# A nanobody against the RraB protein of Rhodobacterales

The target is RraB, an inhibitor of ribonuclease E, from Rhodobacterales. The site combines a helical face, a set of strands and nearby loops, with aromatic and aliphatic patches set among acidic side chains.

Target sequence: MSWDYEFQKNVTAVTLKELRDSGDLATGAQVTLDLEFLPTDTADADACAKALRTFGYEVEIHEDGMIAASIGNVPLTLEGVWQQEERATKIALDRGYEPDGWGFWEP

Starting nanobody, 125 residues: EVQLVESGGGLVQPGGSLRLSCAASGVTLGPRRQGWFRQAPGKGREFVATHYSTIYSDRTNYADSVKGRFTISRDNAGNSVYLQMNSLRAEDTAVYYCLFRVGPSYWSPREEDYWGQGTQVTVSS

Numbering runs sequentially along each chain, without an antibody scheme. All structures and outcomes here are computed predictions, and none comes from an assay. Each round mutates the template, meaning the best design so far, and is compared with it.

## The strands and their flanking loops

Round 1 makes Arg101→Tyr in CDR3, which is predicted to be severely damaging. The arginine only grazes the target's Met66, yet the tyrosine variant has no reliable docked structure. So slight a contact does not explain the loss; the arginine may support its own loop or complement the acidic surface.

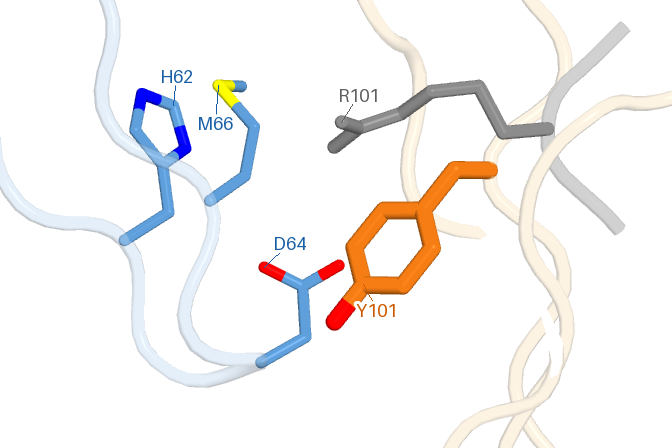
Arg101→Tyr near the target's His62, Asp64 and Met66, with the old side chain gray, the new one orange and target residues blue. In every panel, a dashed line is a polar contact in that particular model; the description keeps to bonds found in a majority of the models.

Round 2, Arg59→Leu in CDR2, gives a far better predicted binder. The arginine lay against the target's Thr40 and formed a salt bridge with Glu98. Leucine instead packs against Leu38 and Glu98, while the binder's Ser57 gains a hydrogen bond to that glutamate. Nonpolar packing is probably worth more here than the ion pair, especially as Glu98 still has a polar partner. This variant becomes the template.

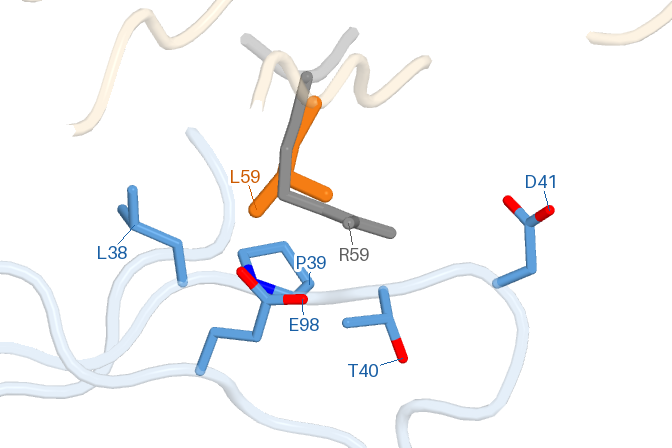
Arg59→Leu beside the target's Leu38, Thr40 and Glu98.

Round 3 pairs Tyr56→Trp in CDR2 with Pro109→Ile in CDR3, and is predicted to be neutral. Tryptophan keeps the tyrosine's contacts with the target's Trp3, Phe7 and Pro99, reaches Gln8 and hydrogen-bonds to the Pro99 backbone. Isoleucine rests on the target's Phe104, which proline only brushed. The added contacts bring no net gain, so the template stands.

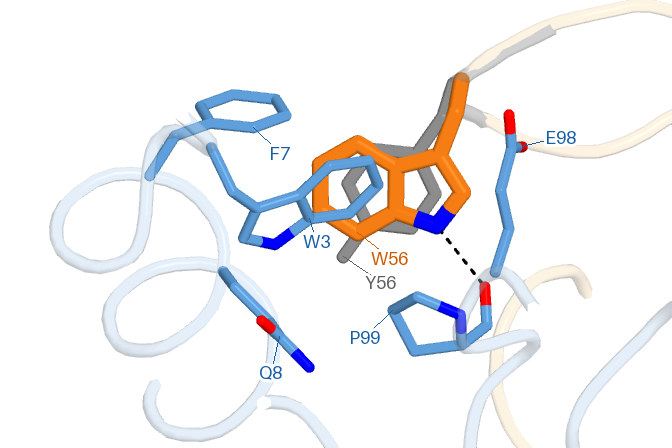
Tyr56→Trp among the target's Trp3, Phe7, Gln8 and Pro99.

In round 4, Ser57→Asn in CDR2 is predicted to be tolerated, with no real change. Either side chain hydrogen-bonds to the target's Glu98, suggesting that a small polar donor is sufficient. Elsewhere, contact with the target's Thr15 passes from the binder's Trp107 to Tyr106. Serine is retained.

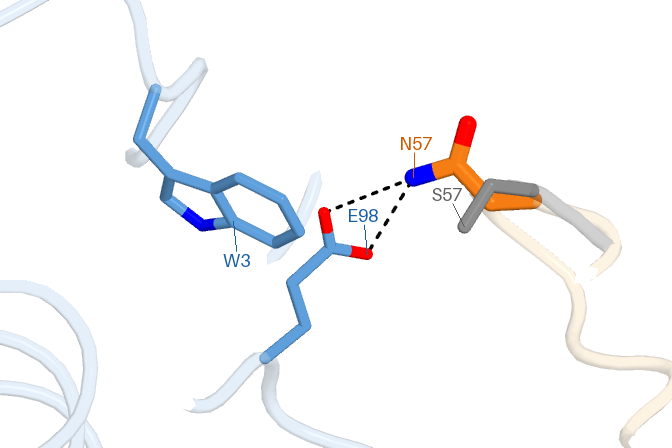
Ser57→Asn near the target's Trp3 and Glu98.

Round 5 combines Thr54→Tyr in CDR2 with Ser108→Lys in CDR3, and scores far below the template. Threonine sat against the target's Asp100, and serine lay just within reach of Glu36, Trp102 and Gly103. The variant cannot be placed with confidence. Both replacements are much larger, so crowding is plausible, but either could be responsible.

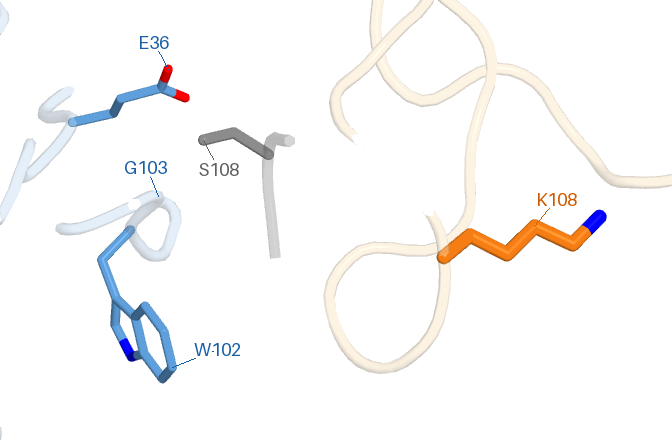
Ser108→Lys, overlaid on the template's pose, with the target's Glu36, Trp102 and Gly103.

Round 6 tries Tyr52→Leu and Thr54→Asn, both in CDR2, and the calculation strongly disfavors them. Tyr52 covered the target's Leu38 and Pro39 and hydrogen-bonded to the Asp64 backbone. Leucine can stay hydrophobic but cannot make that bond, and asparagine may fit Asp100 less well than threonine. No dependable complex emerges to separate these explanations.

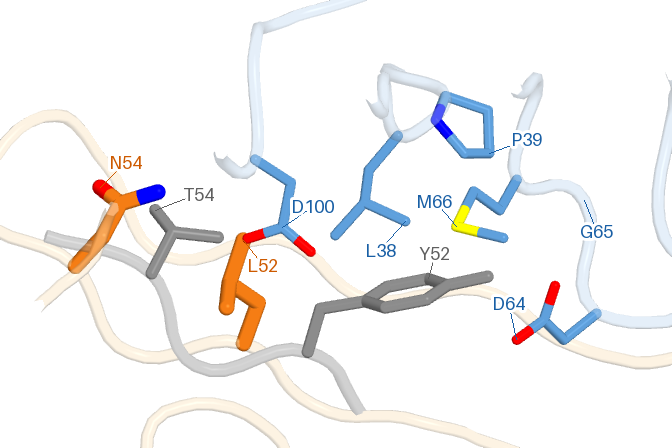
Tyr52→Leu and Thr54→Asn with the target's Leu38, Pro39, Asp64 and Asp100.

## Between the helix and the Trp102 strand

Round 7 introduces Ser105→Ala and Trp107→Gly in CDR3, a pair predicted to be advantageous. The tryptophan lay across the target's Thr15, Leu19, Trp102 and Phe104, and glycine gives up that packing. In exchange, the backbones of Ala105 and Gly107 hydrogen-bond to the backbone of the target's Trp102, replacing the bond from the binder's Tyr106. Alanine also settles against Asp100, which serine hardly reached.

Nearby, the binder's Ile55 picks up the target's Phe7 and Tyr106 picks up Thr15, while Arg32 loses its hydrogen bond to the Asp100 backbone. My reading is that the smaller residues let the loop lie better along the strand, though neither mutation can be credited alone. Both enter the template.

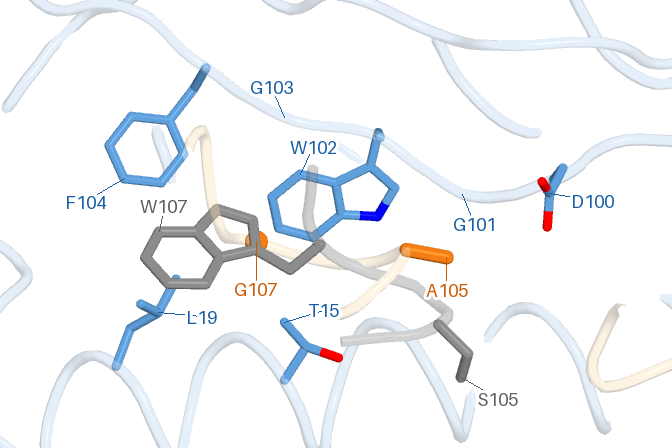
Trp107→Gly and Ser105→Ala with the target's Thr15, Leu19, Asp100, Trp102 and Phe104.

Round 8, Tyr52→Ser with Gly107→Ala, yields a poorer predicted binder. Serine retains only a glancing contact with the target's Leu38, losing Pro39 and the bond to Asp64. Alanine touches Leu19 and Trp102 but lacks glycine's backbone hydrogen bond. Each position gives something up, so the cost cannot be assigned to one.

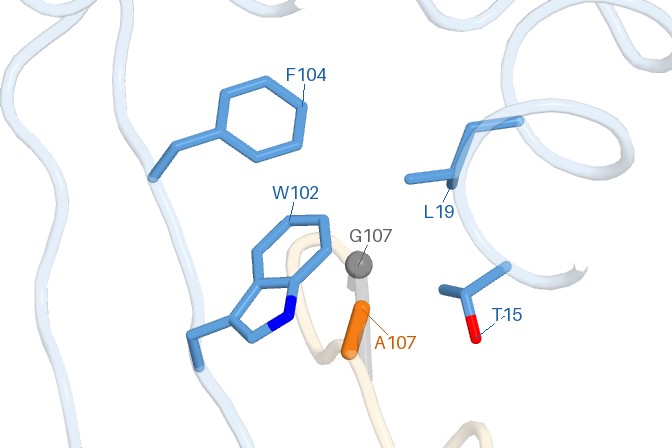
Gly107→Ala near the target's Thr15, Leu19, Trp102 and Phe104.

Round 9 makes Tyr52→Ile and Ile55→Asp in CDR2, which together are predicted to be highly deleterious. No credible binding mode is found. Isoleucine at 52 lacks the tyrosine's reach and hydroxyl. Aspartate at 55 puts a charge where the template meets the target's nonpolar Phe7 and Val11, probably an expensive place to bury one.

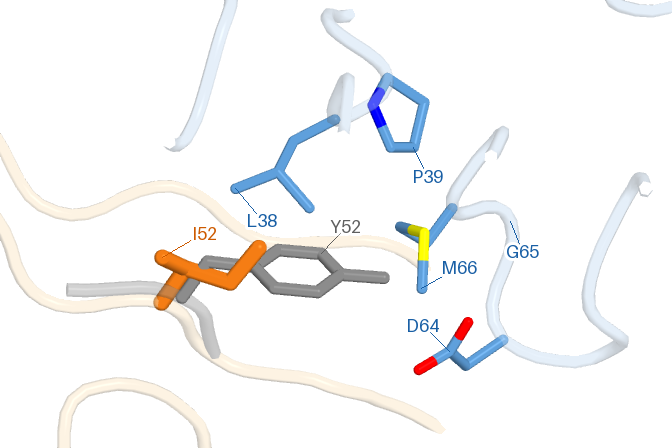
Tyr52→Ile, overlaid on the template's pose, with the target's Leu38, Pro39 and Asp64.

In round 10, Ile55→Met with Gly107→Arg scores far below the template. The model again finds no trustworthy placement. Methionine is hydrophobic but more flexible than the isoleucine on the target's Phe7 and Val11, and arginine might disturb the backbone pairing with Trp102. Bulk alone is a weak explanation, since position 107 once held tryptophan.

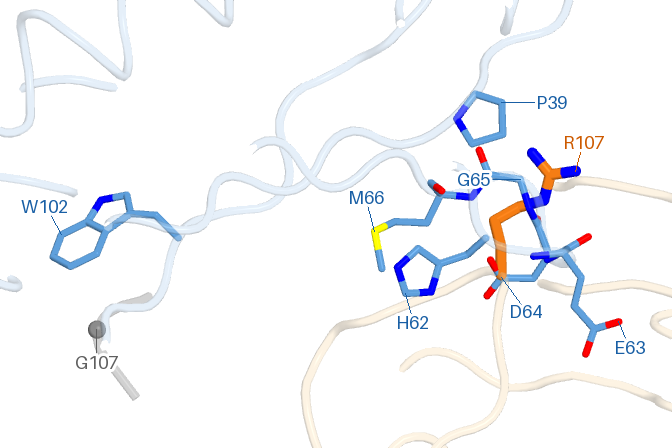
Gly107→Arg, overlaid on the template's pose, with the target's Glu63, Asp64, Met66 and Trp102.

Round 11 makes Ile55→Leu and Gly107→Ser, and is predicted to be very damaging. Leucine keeps the target's Val11 but loses Phe7, while serine preserves the backbone bond to Trp102. The binder's framework Phe37 leaves the target's Glu63, and Arg32 regains its bond to the Asp100 backbone. These modest shifts do not fully account for so large a drop.

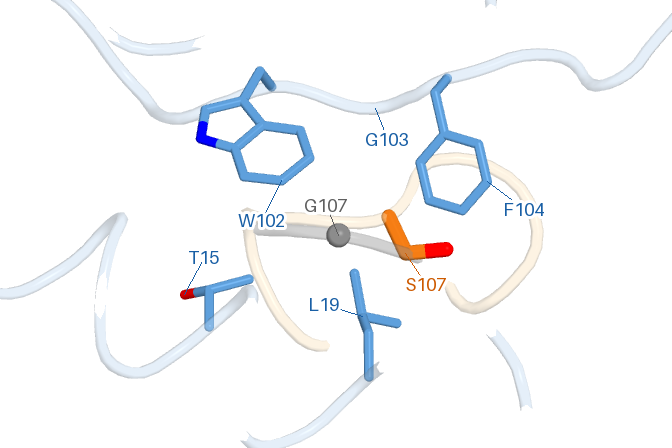
Gly107→Ser near the target's Thr15, Leu19, Trp102 and Phe104.

## CDR3 and CDR2 across the site

Round 12, Arg101→Gln alone, is strongly disfavored by the calculation. Glutamine makes no persistent contact with the target, where arginine skimmed Met66. The binder's Arg32 bonds to the target's Asp100 backbone and Pro109 meets the target's Trp105, without rescuing the design. As with tyrosine, the contacts leave the loss unexplained, which points to an indirect role for Arg101.

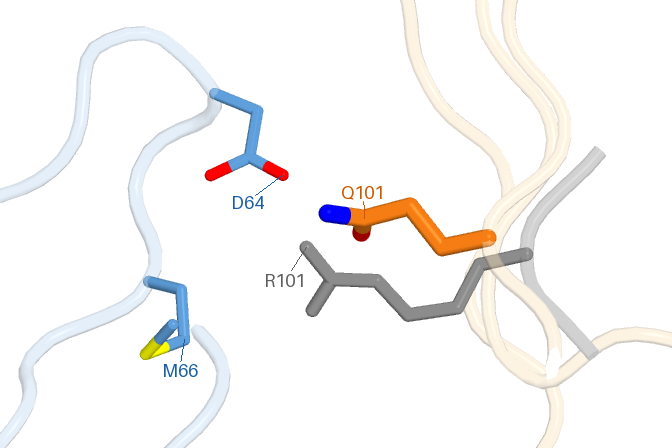
Arg101→Gln near the target's Asp64 and Met66.

Round 13 combines Ile55→Leu with the reversion Leu59→Arg, giving a poorer predicted binder. Leu55 again misses the target's Phe7. Arg59 recovers Thr40 and the Glu98 salt bridge but gives up Leu38, and the binder's Asn61 loses contact with Pro39. This agrees with round 2, although the mutation at 55 may share the cost.

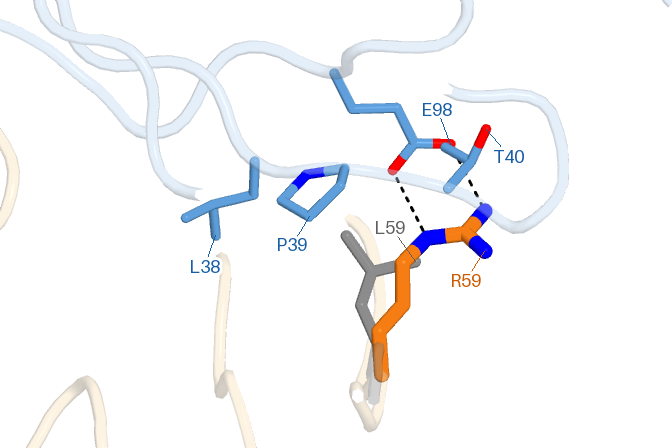
Leu59→Arg beside the target's Leu38, Pro39, Thr40 and Glu98.

In round 14, Tyr106→Gly in CDR3 is predicted to be severely deleterious. The ring bridged helix and strand, touching the target's Val11, Thr15, Gly101 and Trp102; glycine scarcely reaches the latter pair. The binder's Ala105 and Gly107 also lose their backbone bonds to Trp102, although Arg32 gains one to the Asp100 backbone. The tyrosine therefore seems both to fill this space and to hold its neighbors against the strand.

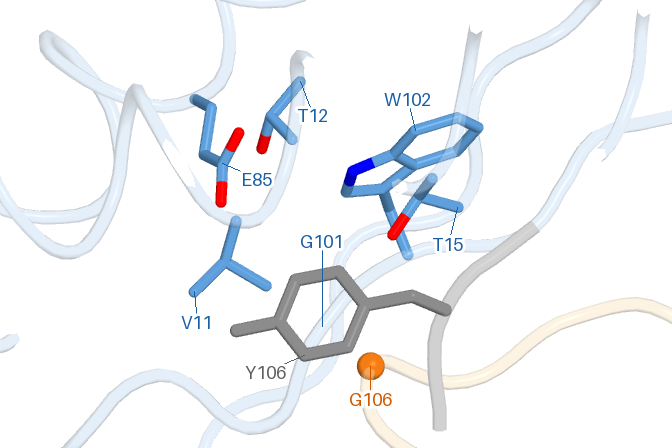
Tyr106→Gly among the target's Val11, Thr15, Gly101 and Trp102.

Round 15 pairs Arg33→Gly in CDR1 with Tyr52→Val, and scores far below the template. The complex has no convincing predicted geometry. Arg33 formed salt bridges with the target's Glu36 and Asp100 at the start, but in this template it only brushes Asp64. Valine cannot reproduce the tyrosine's hydrogen bond and offers less surface to Leu38 and Pro39. That loss is the more visible one, but glycine could also loosen CDR1.

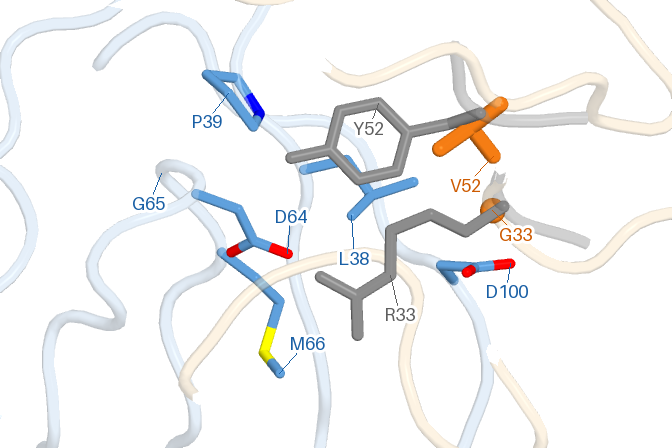
Tyr52→Val and Arg33→Gly, overlaid on the template's pose, with the target's Leu38, Pro39, Asp64 and Asp100.

## The Trp3 and Phe7 patch and its neighbors

Round 16, Tyr56→Phe, is predicted to be neutral. Phenylalanine keeps the packing against the target's Trp3 and Phe7 and adds Gln8. The hydroxyl appears dispensable, and together with the tryptophan of round 3 this suggests that any of these aromatic rings will serve. The template keeps tyrosine.

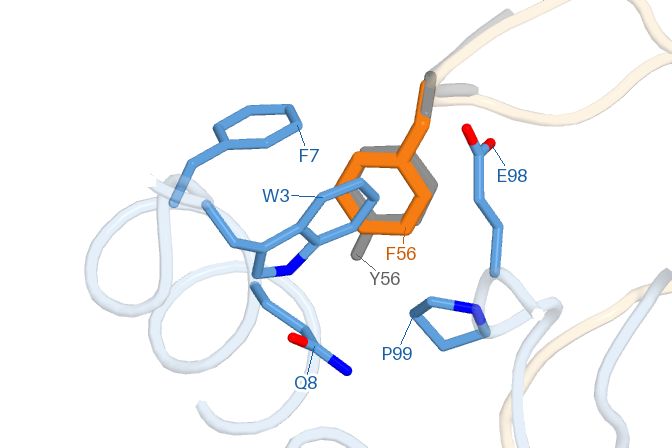
Tyr56→Phe beside the target's Trp3, Phe7 and Gln8.

Round 17 makes Tyr56→Arg and Arg101→Lys, and the result is a far poorer predicted binder. It settles into no reliable pose. Arginine at 56 removes the ring from the target's Trp3 and Phe7, while lysine at 101, near Met66, keeps the charge but not the guanidinium group. With both changed, we cannot tell whether charge alone would suffice at 101.

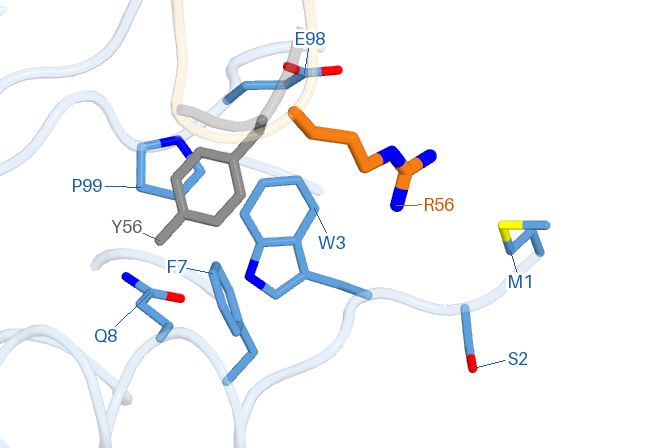
Tyr56→Arg near the target's Trp3, Phe7, Gln8 and Pro99.

In round 18, Tyr56→Val with Tyr106→Arg is heavily disfavored by the calculation. The binder loses its ring against the target's Trp3 and Phe7, as well as the one between Val11 and Trp102, and its position becomes uncertain. Round 14 makes the change at 106 a likely contributor, but valine may also be too short for the aromatic patch.

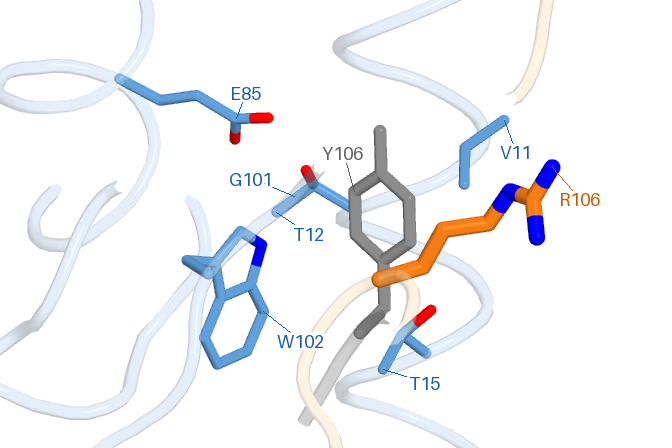
Tyr106→Arg among the target's Val11, Thr15, Glu85 and Trp102.

Round 19, Leu59→Asn, is predicted to be severely damaging. Leucine packed against the target's Leu38 and Glu98, and with asparagine no well-defined complex is obtained. The side chains are similar in size, so polarity is the likely problem. Asparagine offers neither leucine's nonpolar surface nor arginine's salt bridge.

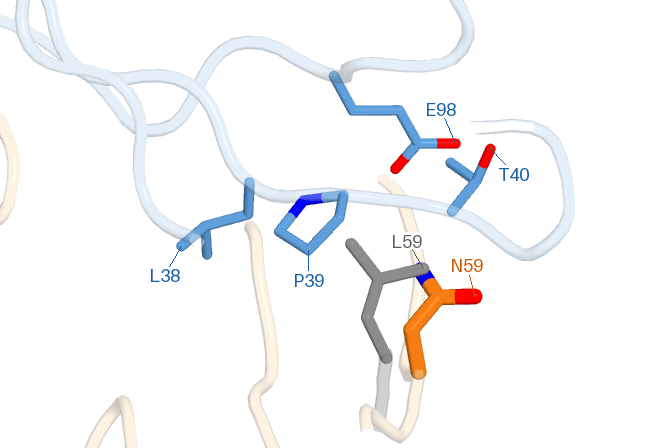
Leu59→Asn beside the target's Leu38, Pro39, Thr40 and Glu98.

## What the target wants

The best design is the round 7 template, carrying Arg59→Leu, Ser105→Ala and Trp107→Gly. It is a far better predicted binder than the start, although its modelled interface is only moderately confident.

Final sequence: EVQLVESGGGLVQPGGSLRLSCAASGVTLGPRRQGWFRQAPGKGREFVATHYSTIYSDLTNYADSVKGRFTISRDNAGNSVYLQMNSLRAEDTAVYYCLFRVGPAYGSPREEDYWGQGTQVTVSS

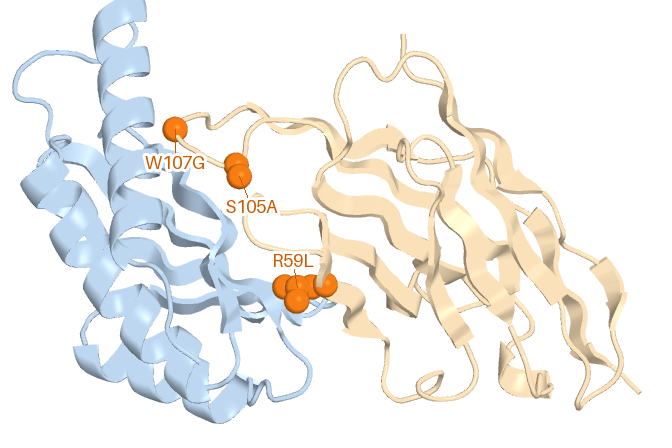
The whole final complex, with the target pale blue, the binder pale orange and side chains that differ from the start as orange spheres.

In CDR3, the predictions favor Tyr106 spanning the target's helix and strand, flanked by the small Ala105 and Gly107, whose backbones pair with the target's Trp102. They also favor keeping Arg101, despite its minimal contact.

In CDR2, they favor leucine at 59 against the target's Leu38, a small hydrogen-bond donor at 57 for Glu98, and an aromatic ring at 56 for Trp3 and Phe7. Tyr52, Thr54 and Ile55 also look worth keeping: every variant that altered them scores lower, though always with a second mutation present.

Around this core, the binder's Arg32 forms a salt bridge with the target's Asp100, and framework residues Phe37, Phe47 and Asn61 meet the Glu63–Asp64 loop. The binder's Glu111 remains close to the like-charged Glu36 of the target, an untested weakness.

The calculations argue against polar or charged residues on the nonpolar patches, against removing the ring at 106, and against assuming that an extra contact or salt bridge will improve predicted binding.